Interviewer: The target is ribosome-binding factor A from Chloroflexota: MDDLRFLKVNSLIKQELSNIIENEISDPRVNTIVTIQKIKSSKDFSVIKIYVSLLCDDNEVKSVYKGLKSSEGYVRKLLQLAIKNIRFGKLSFQIDSTPKNVLGVSKLLDSINN

The starting binder is a nanobody, numbered sequentially rather than by an antibody scheme: QVQLQQSGGGLVQAGGSLRLSCAASGRPLNNYIVGWFRQAPGKEREFVGGIRWSSGRTTYADSVRGRFTISRDDAKATVYLQMNSLKPEDTAVYYCATQPADVAPSPSSWNGIWGQGTQVTVSS

Co-folded model of the target and the binder:
Amino acid sequence: MDDLRFLKVNSLIKQELSNIIENEISDPRVNTIVTIQKIKSSKDFSVIKIYVSLLCDDNEVKSVYKGLKSSEGYVRKLLQLAIKNIRFGKLSFQIDSTPKNVLGVSKLLDSINN
Amino acid sequence: QVQLQQSGGGLVQAGGSLRLSCAASGRPLNNYIVGWFRQAPGKEREFVGGIRWSSGRTTYADSVRGRFTISRDDAKATVYLQMNSLKPEDTAVYYCATQPADVAPSPSSWNGIWGQGTQVTVSS
Repeated sequence: MDDLRFLKVNSLIKQELSNIIENEISDPRVNTIVTIQKIKSSKDFSVIKIYVSLLCDDNEVKSVYKGLKSSEGYVRKLLQLAIKNIRFGKLSFQIDSTPKNVLGVSKLLDSINN
Repeated sequence: QVQLQQSGGGLVQAGGSLRLSCAASGRPLNNYIVGWFRQAPGKEREFVGGIRWSSGRTTYADSVRGRFTISRDDAKATVYLQMNSLKPEDTAVYYCATQPADVAPSPSSWNGIWGQGTQVTVSS
């Protein structure tokens, strides 16, 4: 697969995963807003890493992450149904270590209001 | 650019209810998360809850879960914060704000438009 097609496929994967995560995960631990920051996939799509951030308190992150991990097989199945021309391997959710929304919001407001 | 007008608020006795509104103008909210925040005197601003506009999925801070509900009205481009079973500890200035729905939370992700703030006072 050439580099341009690979980038287009990754963009489509991100779009479809965002819809699936938002609307199709039923695990009660995934009770927050999940944002895909980036996707890193192998050239053959045998491994797809999904870097997410969570709009929740720090003490909820572990529980939400466990819910996401338990949903990986189901999410992969739905992705495969949405994108029929590409064979997907394993999906893996990763929590991005970027600062949480609560801390970042507080500092940003102080900066703007000054 | 999105502009946010807040309304509602005021004084209420403990156990009472209030509904805050955050009306958007300027552009559609389709690709935004709308968040509610509050700041009590002498405390840092804290996240209360949020809603992803496209799906209506909500999230809440533990301190308000079960008492506060966020909803939206597509026709009015308005987000509501329904506050029930209010406590004196809920006394604060409440703010609504937007962030792009496809941008991870960070100091810069909430640098968009903020509402002007609405005082909520809960007397015992």

How does it sit?

Designer: Its CDR2 loop lies against target Glu22, Thr32 and Ile33, and its own Ile33, in CDR1, meets the target's Ile33. Framework Phe47 rests on target Leu55, while CDR3 reaches target Gln37 and Leu108. All structures and binding effects here are predicted by computer, not measured in a laboratory. Each variant builds on the best design so far, and only improvements carry forward.

Interviewer: What about changing glycine 50 to phenylalanine?

Designer: This CDR2 glycine just grazes target Ile33. The variant ranks far worse, with no reliable placement on the target. There is probably no room for a ring.

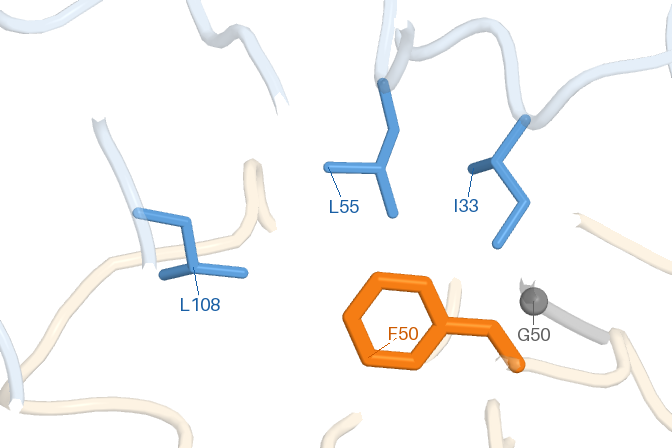
Glycine 50 to phenylalanine, with the old residue gray, the new one orange, and target Ile33, Leu55 and Leu108 blue. The close-ups each come from a single predicted structure, whose polar contacts are dashed; only those that persist from model to model count as bonds in the text.

Interviewer: And serine 55 to aspartate?

Designer: Ser55, in CDR2, hydrogen-bonds to target Glu22. The change is predicted to diminish binding greatly. No convincing pose emerges, plausibly because the two acids repel.

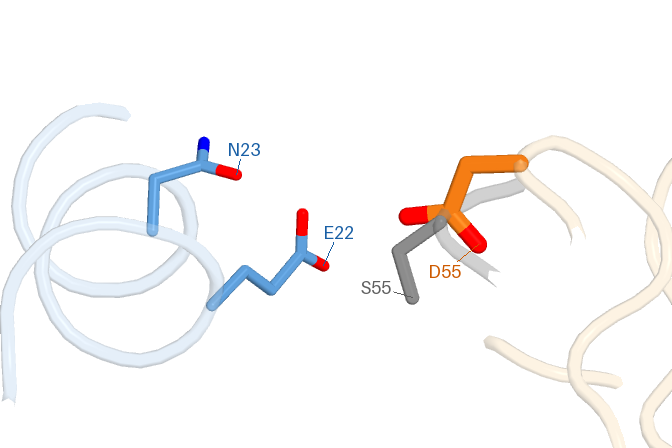
Serine 55 to aspartate, beside target Glu22 and Asn23.

Interviewer: How about serine 55 to arginine, valine 103 to serine and proline 107 to leucine together?

Designer: Ser55 bonds to target Glu22; in CDR3, Val103 brushes target Thr35 and Pro107 has no consistent partner. This ranks worse and leaves the pose uncertain. Arginine may be too long for serine's place, but the three effects can't be separated.

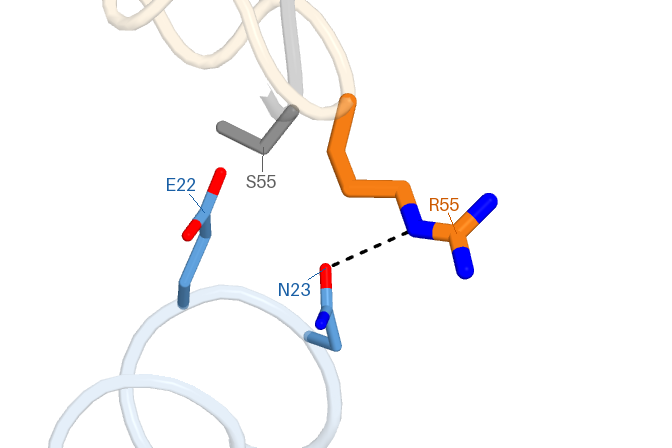
Serine 55 to arginine, beside target Glu22 and Asn23.

Interviewer: What does the binder's isoleucine 33 to serine do?

Designer: That isoleucine sits against target Ile33. The modelled interface deteriorates sharply, and no dependable pose remains. A small polar group probably can't replace the hydrophobic contact.

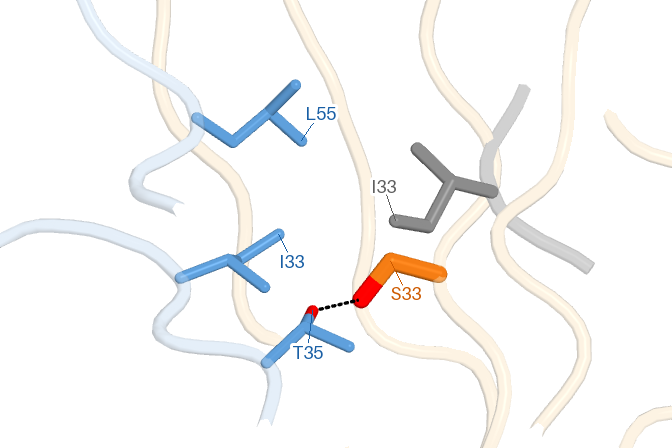
Binder isoleucine 33 to serine, with target Ile33, Thr35 and Leu55.

Interviewer: And isoleucine 51 to leucine?

Designer: Ile51, in CDR2, only skims target Ile33. The variant ranks about the same. Leucine makes the same glancing contact, so the difference in branching seems unimportant.

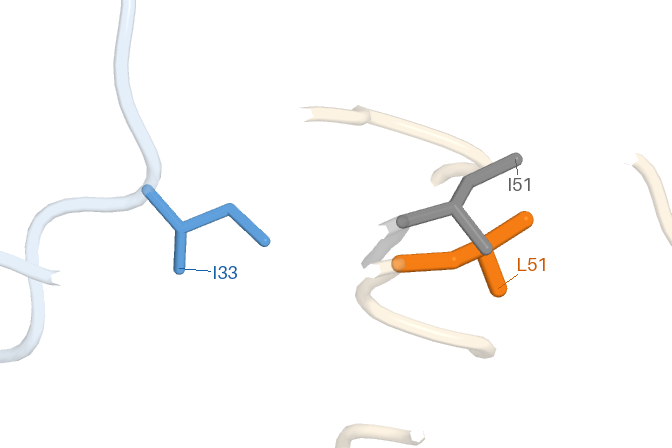
Isoleucine 51 to leucine, near target Ile33.

Interviewer: What about threonine 59 to tryptophan?

Designer: Thr59, in CDR2, nestles among target Thr32, Ile33 and Leu55, hydrogen-bonding to Thr32 and the Leu55 backbone. The modelled interaction gets much weaker. The binder has no trustworthy placement, suggesting that tryptophan overfills the space.

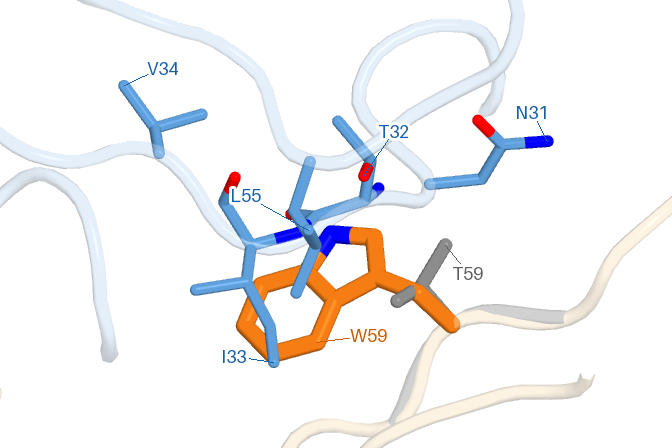
Threonine 59 to tryptophan, overlaid on the earlier pose, with target Thr32, Ile33 and Leu55.

Interviewer: And arginine 57 to glutamate?

Designer: From CDR2, Arg57 hydrogen-bonds to the target backbone at Glu22 and Val30 and leans on target Ile33. The change is expected to reduce affinity greatly, and the pose becomes unclear. Glutamate cannot donate hydrogen bonds to backbone carbonyls, which is a likely cause.

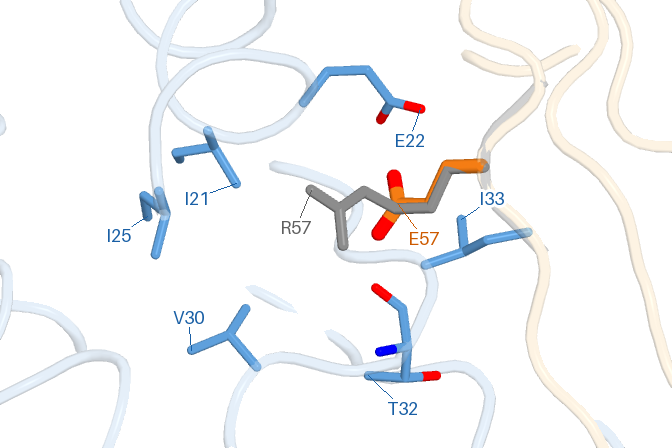
Arginine 57 to glutamate, overlaid on the earlier pose, with target Glu22, Val30 and Ile33.

Interviewer: How does arginine 52 to leucine fare?

Designer: Arg52, also in CDR2, forms a salt bridge with target Glu22, contacts target Ile33 and bonds to the target's Val34 backbone. The ranking hardly moves. Leucine keeps the packing but loses the polar links, and Ser55 loses its hydrogen bond. New contacts elsewhere, with target Gln37, Leu55 and Leu103, may compensate.

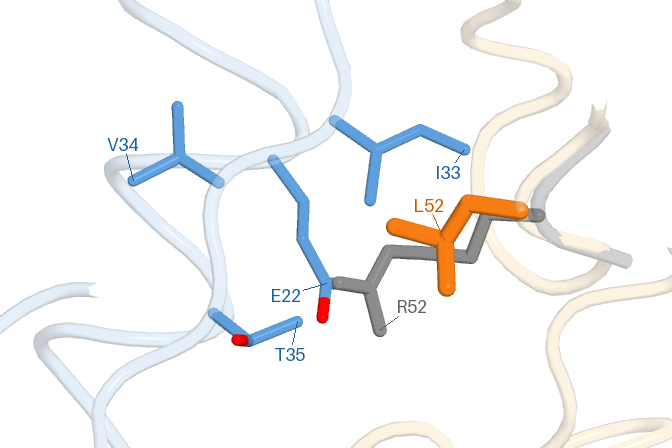
Arginine 52 to leucine, with target Glu22, Ile33 and Val34.

Interviewer: And proline 107 to serine?

Designer: Pro107 has no lasting target contact in this design. Predicted binding is essentially unchanged. Serine only brushes target Asn101, Gly104 and Leu108, apparently too lightly to matter.

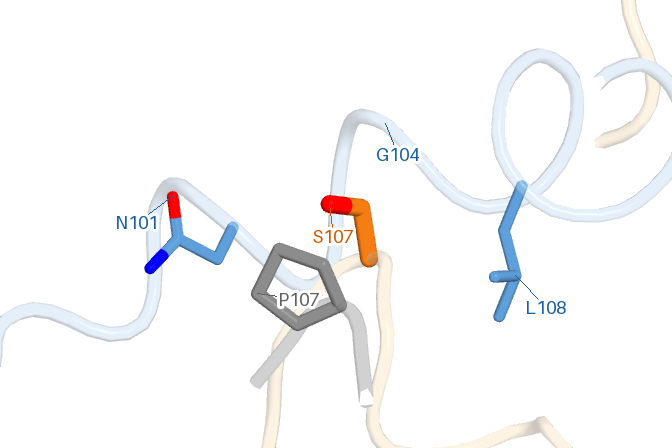
Proline 107 to serine, with target Asn101, Gly104 and Leu108.

Interviewer: What about alanine 104 to glycine?

Designer: Ala104, in CDR3, rests against target Gln37. This variant ranks better and becomes the best design so far. Glycine lightly touches target Thr35, Gln37 and Ser53, and binder Pro105 now meets target Leu55. Losing the methyl may let the loop settle against the target's strands.

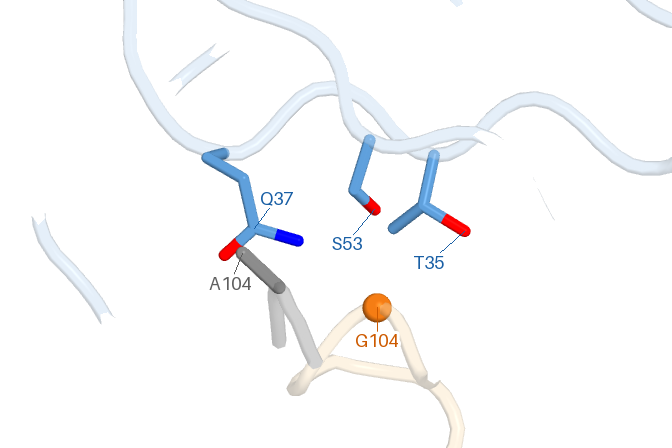
Alanine 104 to glycine, with target Thr35, Gln37 and Ser53.

Interviewer: And threonine 59 to alanine?

Designer: Here Thr59 hydrogen-bonds to target Thr32 and the Asn31 backbone, and lies against target Thr32, Ile33 and Leu55. The change is predicted to boost binding greatly, so it is kept. Alanine retains only the packing with target Thr32 and Ile33. A close fit seems to matter more here than hydrogen bonds.

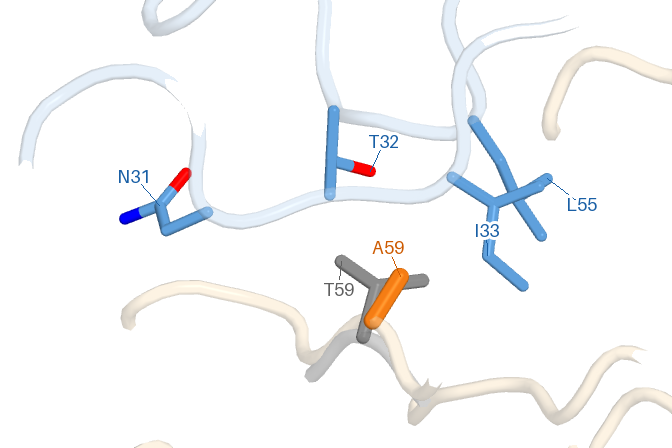
Threonine 59 to alanine, with target Asn31, Thr32, Ile33 and Leu55.

Interviewer: What of alanine 59 to threonine, glutamine 99 to glutamate and glycine 104 to alanine together?

Designer: Ala59 sits on target Thr32 and Ile33, Gln99 in CDR3 has no regular partner, and binder Gly104 now bonds through its backbone to target Ser53. The variant ranks worse. Thr59 regains its bond to target Thr32, Ala104 keeps the Ser53 bond and Glu99 stays unengaged, but the two Ile33 residues lose their packing. Undoing both earlier gains probably explains it, though no change is isolated.

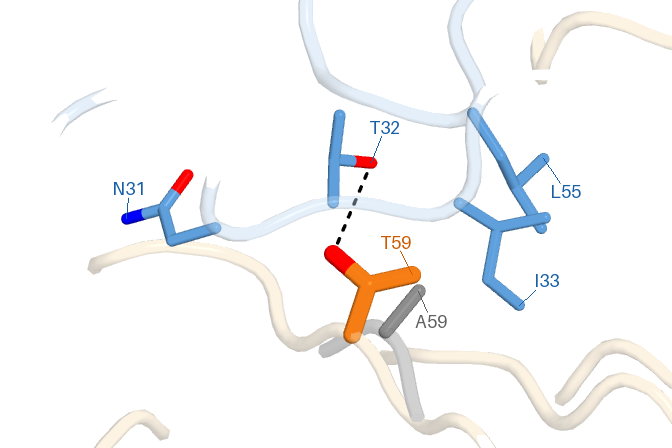
Alanine 59 to threonine, with target Asn31, Thr32, Ile33 and Leu55.

Interviewer: And threonine 58 to tyrosine?

Designer: Thr58, in CDR2, skims target Asn31, Thr32 and Ile33. The modelled interface deteriorates. Tyrosine skims the same residues, but the pose shifts and binder Asp62 gains a backbone bond to target Asp57. These contacts don't clearly explain the loss.

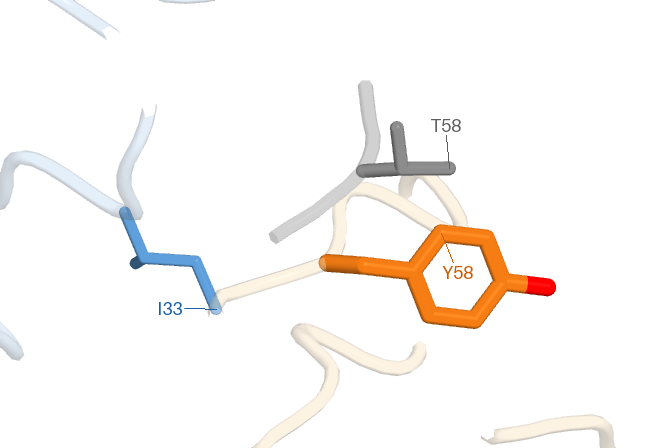
Threonine 58 to tyrosine, near target Ile33.

Interviewer: What about proline 107 to leucine by itself?

Designer: By now Pro107 lies against target Leu55 and Cys56. The modelled interaction gets weaker. Leucine only grazes them, and binder Gly104 loses its bond to target Ser53. Serine was tolerated earlier, so proline may matter only once it is seated on the target.

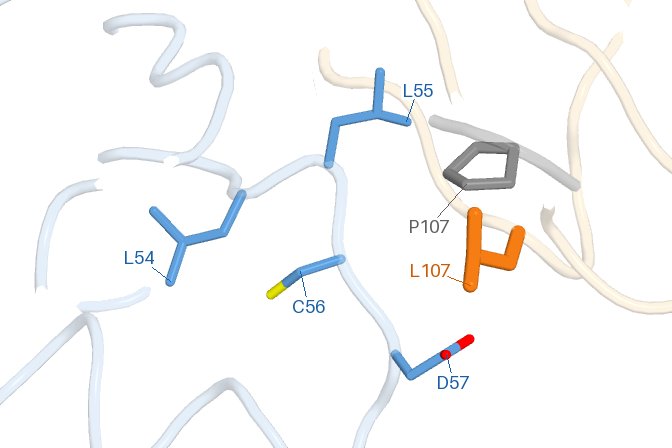
Proline 107 to leucine, with target Leu55, Cys56 and Asp57.

Interviewer: And glycine 104 to arginine?

Designer: The glycine's backbone bonds to target Ser53. This ranks far worse, without a credible pose. Since glycine outranks even alanine, crowding is the likely reason.

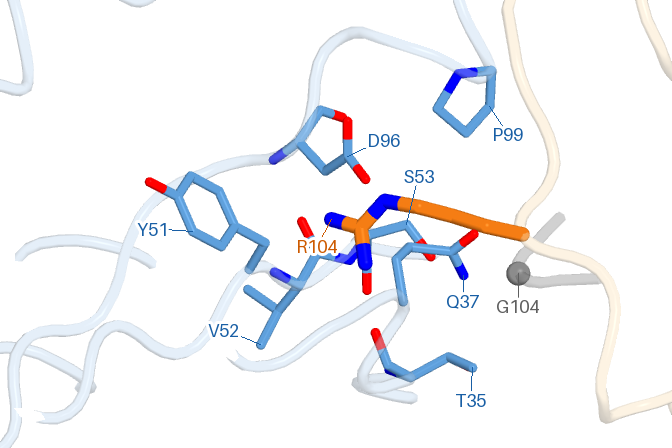
Glycine 104 to arginine, overlaid on the earlier pose, with target Thr35, Gln37, Tyr51 and Ser53.

Interviewer: How about serine 108 to arginine?

Designer: Ser108, in CDR3, scarcely reaches target Lys100. Expected affinity stays about level. Arginine forms a salt bridge with target Asp58, perhaps offset by the cost of drawing both charges away from water.

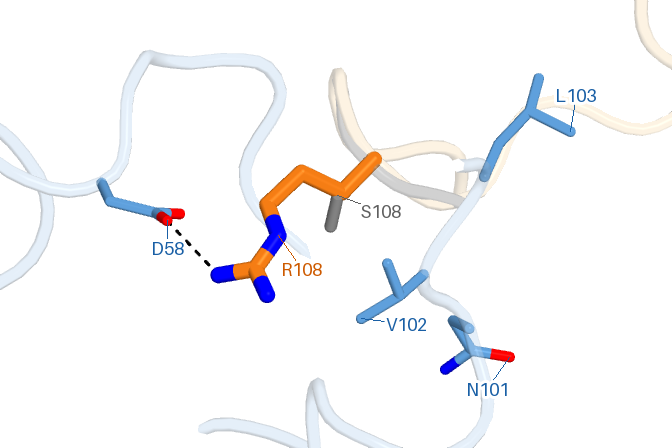
Serine 108 to arginine, with the old binder overlaid on the new pose, near target Asp58 and Asn101.

Interviewer: And arginine 52 to tyrosine?

Designer: Arg52 has its earlier contacts with target Glu22, Ile33 and Val34, plus a hydrogen bond to target Thr35. The change is predicted to diminish binding severely. Tyrosine keeps the packing and the Val34 bond, but loses the salt bridge and the Thr35 bond. The pose shifts, breaking bonds from binder Arg57 and Gly104 to target Val30 and Ser53. Leucine was tolerated in the starting design, so the ring's shape may matter more than the lost charge.

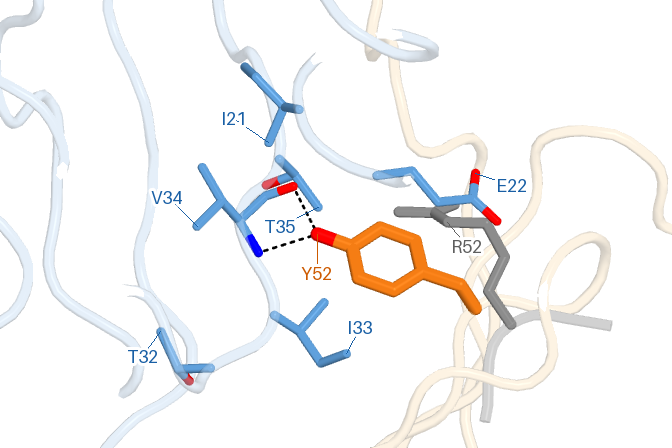
Arginine 52 to tyrosine, with target Glu22, Ile33, Val34 and Thr35.

Interviewer: What does serine 106 to leucine do?

Designer: Ser106, in CDR3, lightly touches target Leu54, Leu55 and Lys100. The change is expected to reduce affinity. Leucine finds no stable partner, but losing such faint contacts offers little explanation.

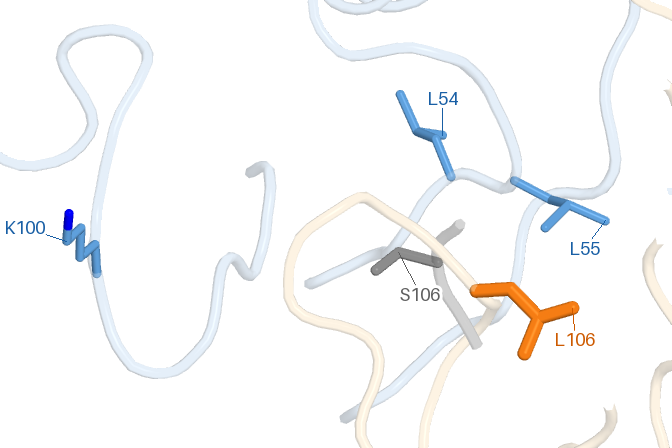
Serine 106 to leucine, with target Leu54, Leu55 and Lys100.

Interviewer: And valine 103 to alanine, proline 105 to leucine and serine 109 to glutamate together?

Designer: All are in CDR3. Val103's backbone bonds to target Gln37, Pro105 brushes target Ser53 through Leu55, and Ser109 has no consistent contact. The modelled interface improves, and all three are kept. Leu105 lies against target Lys100, Ala103 grazes target Gln37 and Lys100, and Glu109 just reaches target Asn101. Binder Asp102 takes over the backbone bond to Gln37. Meanwhile, the binder loses Gly104's bond to target Ser53, Arg65's salt bridge to target Glu60 and Ser55's packing against target Glu22. The loop may be seated better overall, but no single change can take the credit.

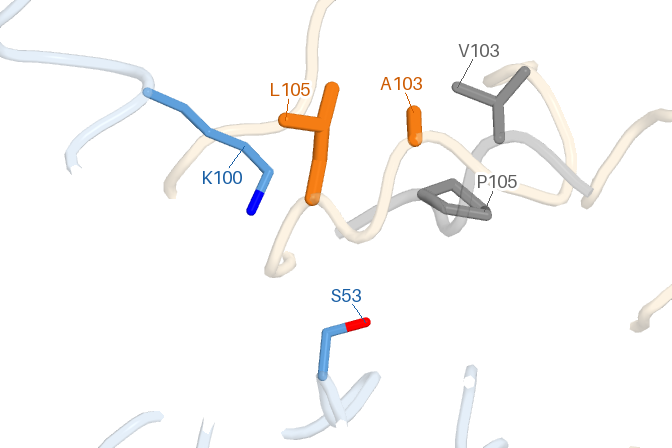
Proline 105 to leucine and valine 103 to alanine, with target Ser53 and Lys100.

Interviewer: Which design is best overall?

Designer: That one, which ranks far better than the start and has a confidently predicted interface: QVQLQQSGGGLVQAGGSLRLSCAASGRPLNNYIVGWFRQAPGKEREFVGGIRWSSGRTAYADSVRGRFTISRDDAKATVYLQMNSLKPEDTAVYYCATQPADAGLSPSEWNGIWGQGTQVTVSS

It carries threonine 59 to alanine, valine 103 to alanine, alanine 104 to glycine, proline 105 to leucine and serine 109 to glutamate.

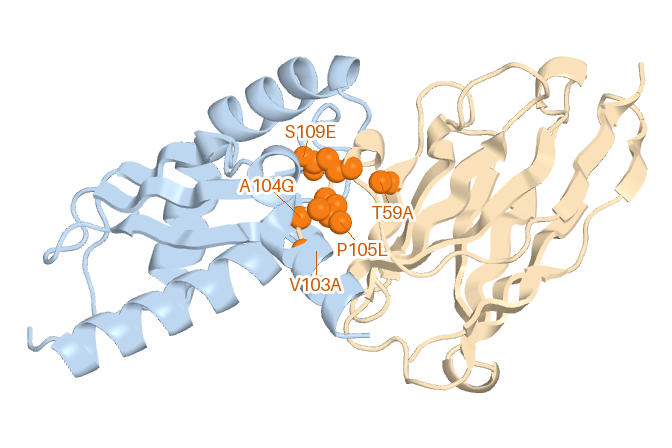
The final complex, with the target pale blue, the binder pale orange and the side chains that differ from the start as orange spheres.

Interviewer: So what does this target want from a binder?

Designer: The predictions favor a snug fit around target Ile33, with a hydrophobic residue at binder position 33 and small ones at 50 and 59. Nearby, they favor arginine at 57 to bond with the target backbone, and a small, neutral hydrogen-bond donor at 55 facing target Glu22. Arginine suits position 52, though leucine is tolerated in the starting design.

In CDR3, they favor glycine at 104, serine at 106 and, once it is seated, proline at 107, which joins binder Phe47 and Trp110 around target Leu55. Ala103, Leu105 and Glu109 are supported only as a group.

They argue against aromatic rings at 50, 52, 58 and 59, acids at 55 and 57, and bulk at 104. An extra salt bridge or hydrogen bond need not raise predicted affinity: both gains traceable to a single change come from making a side chain smaller.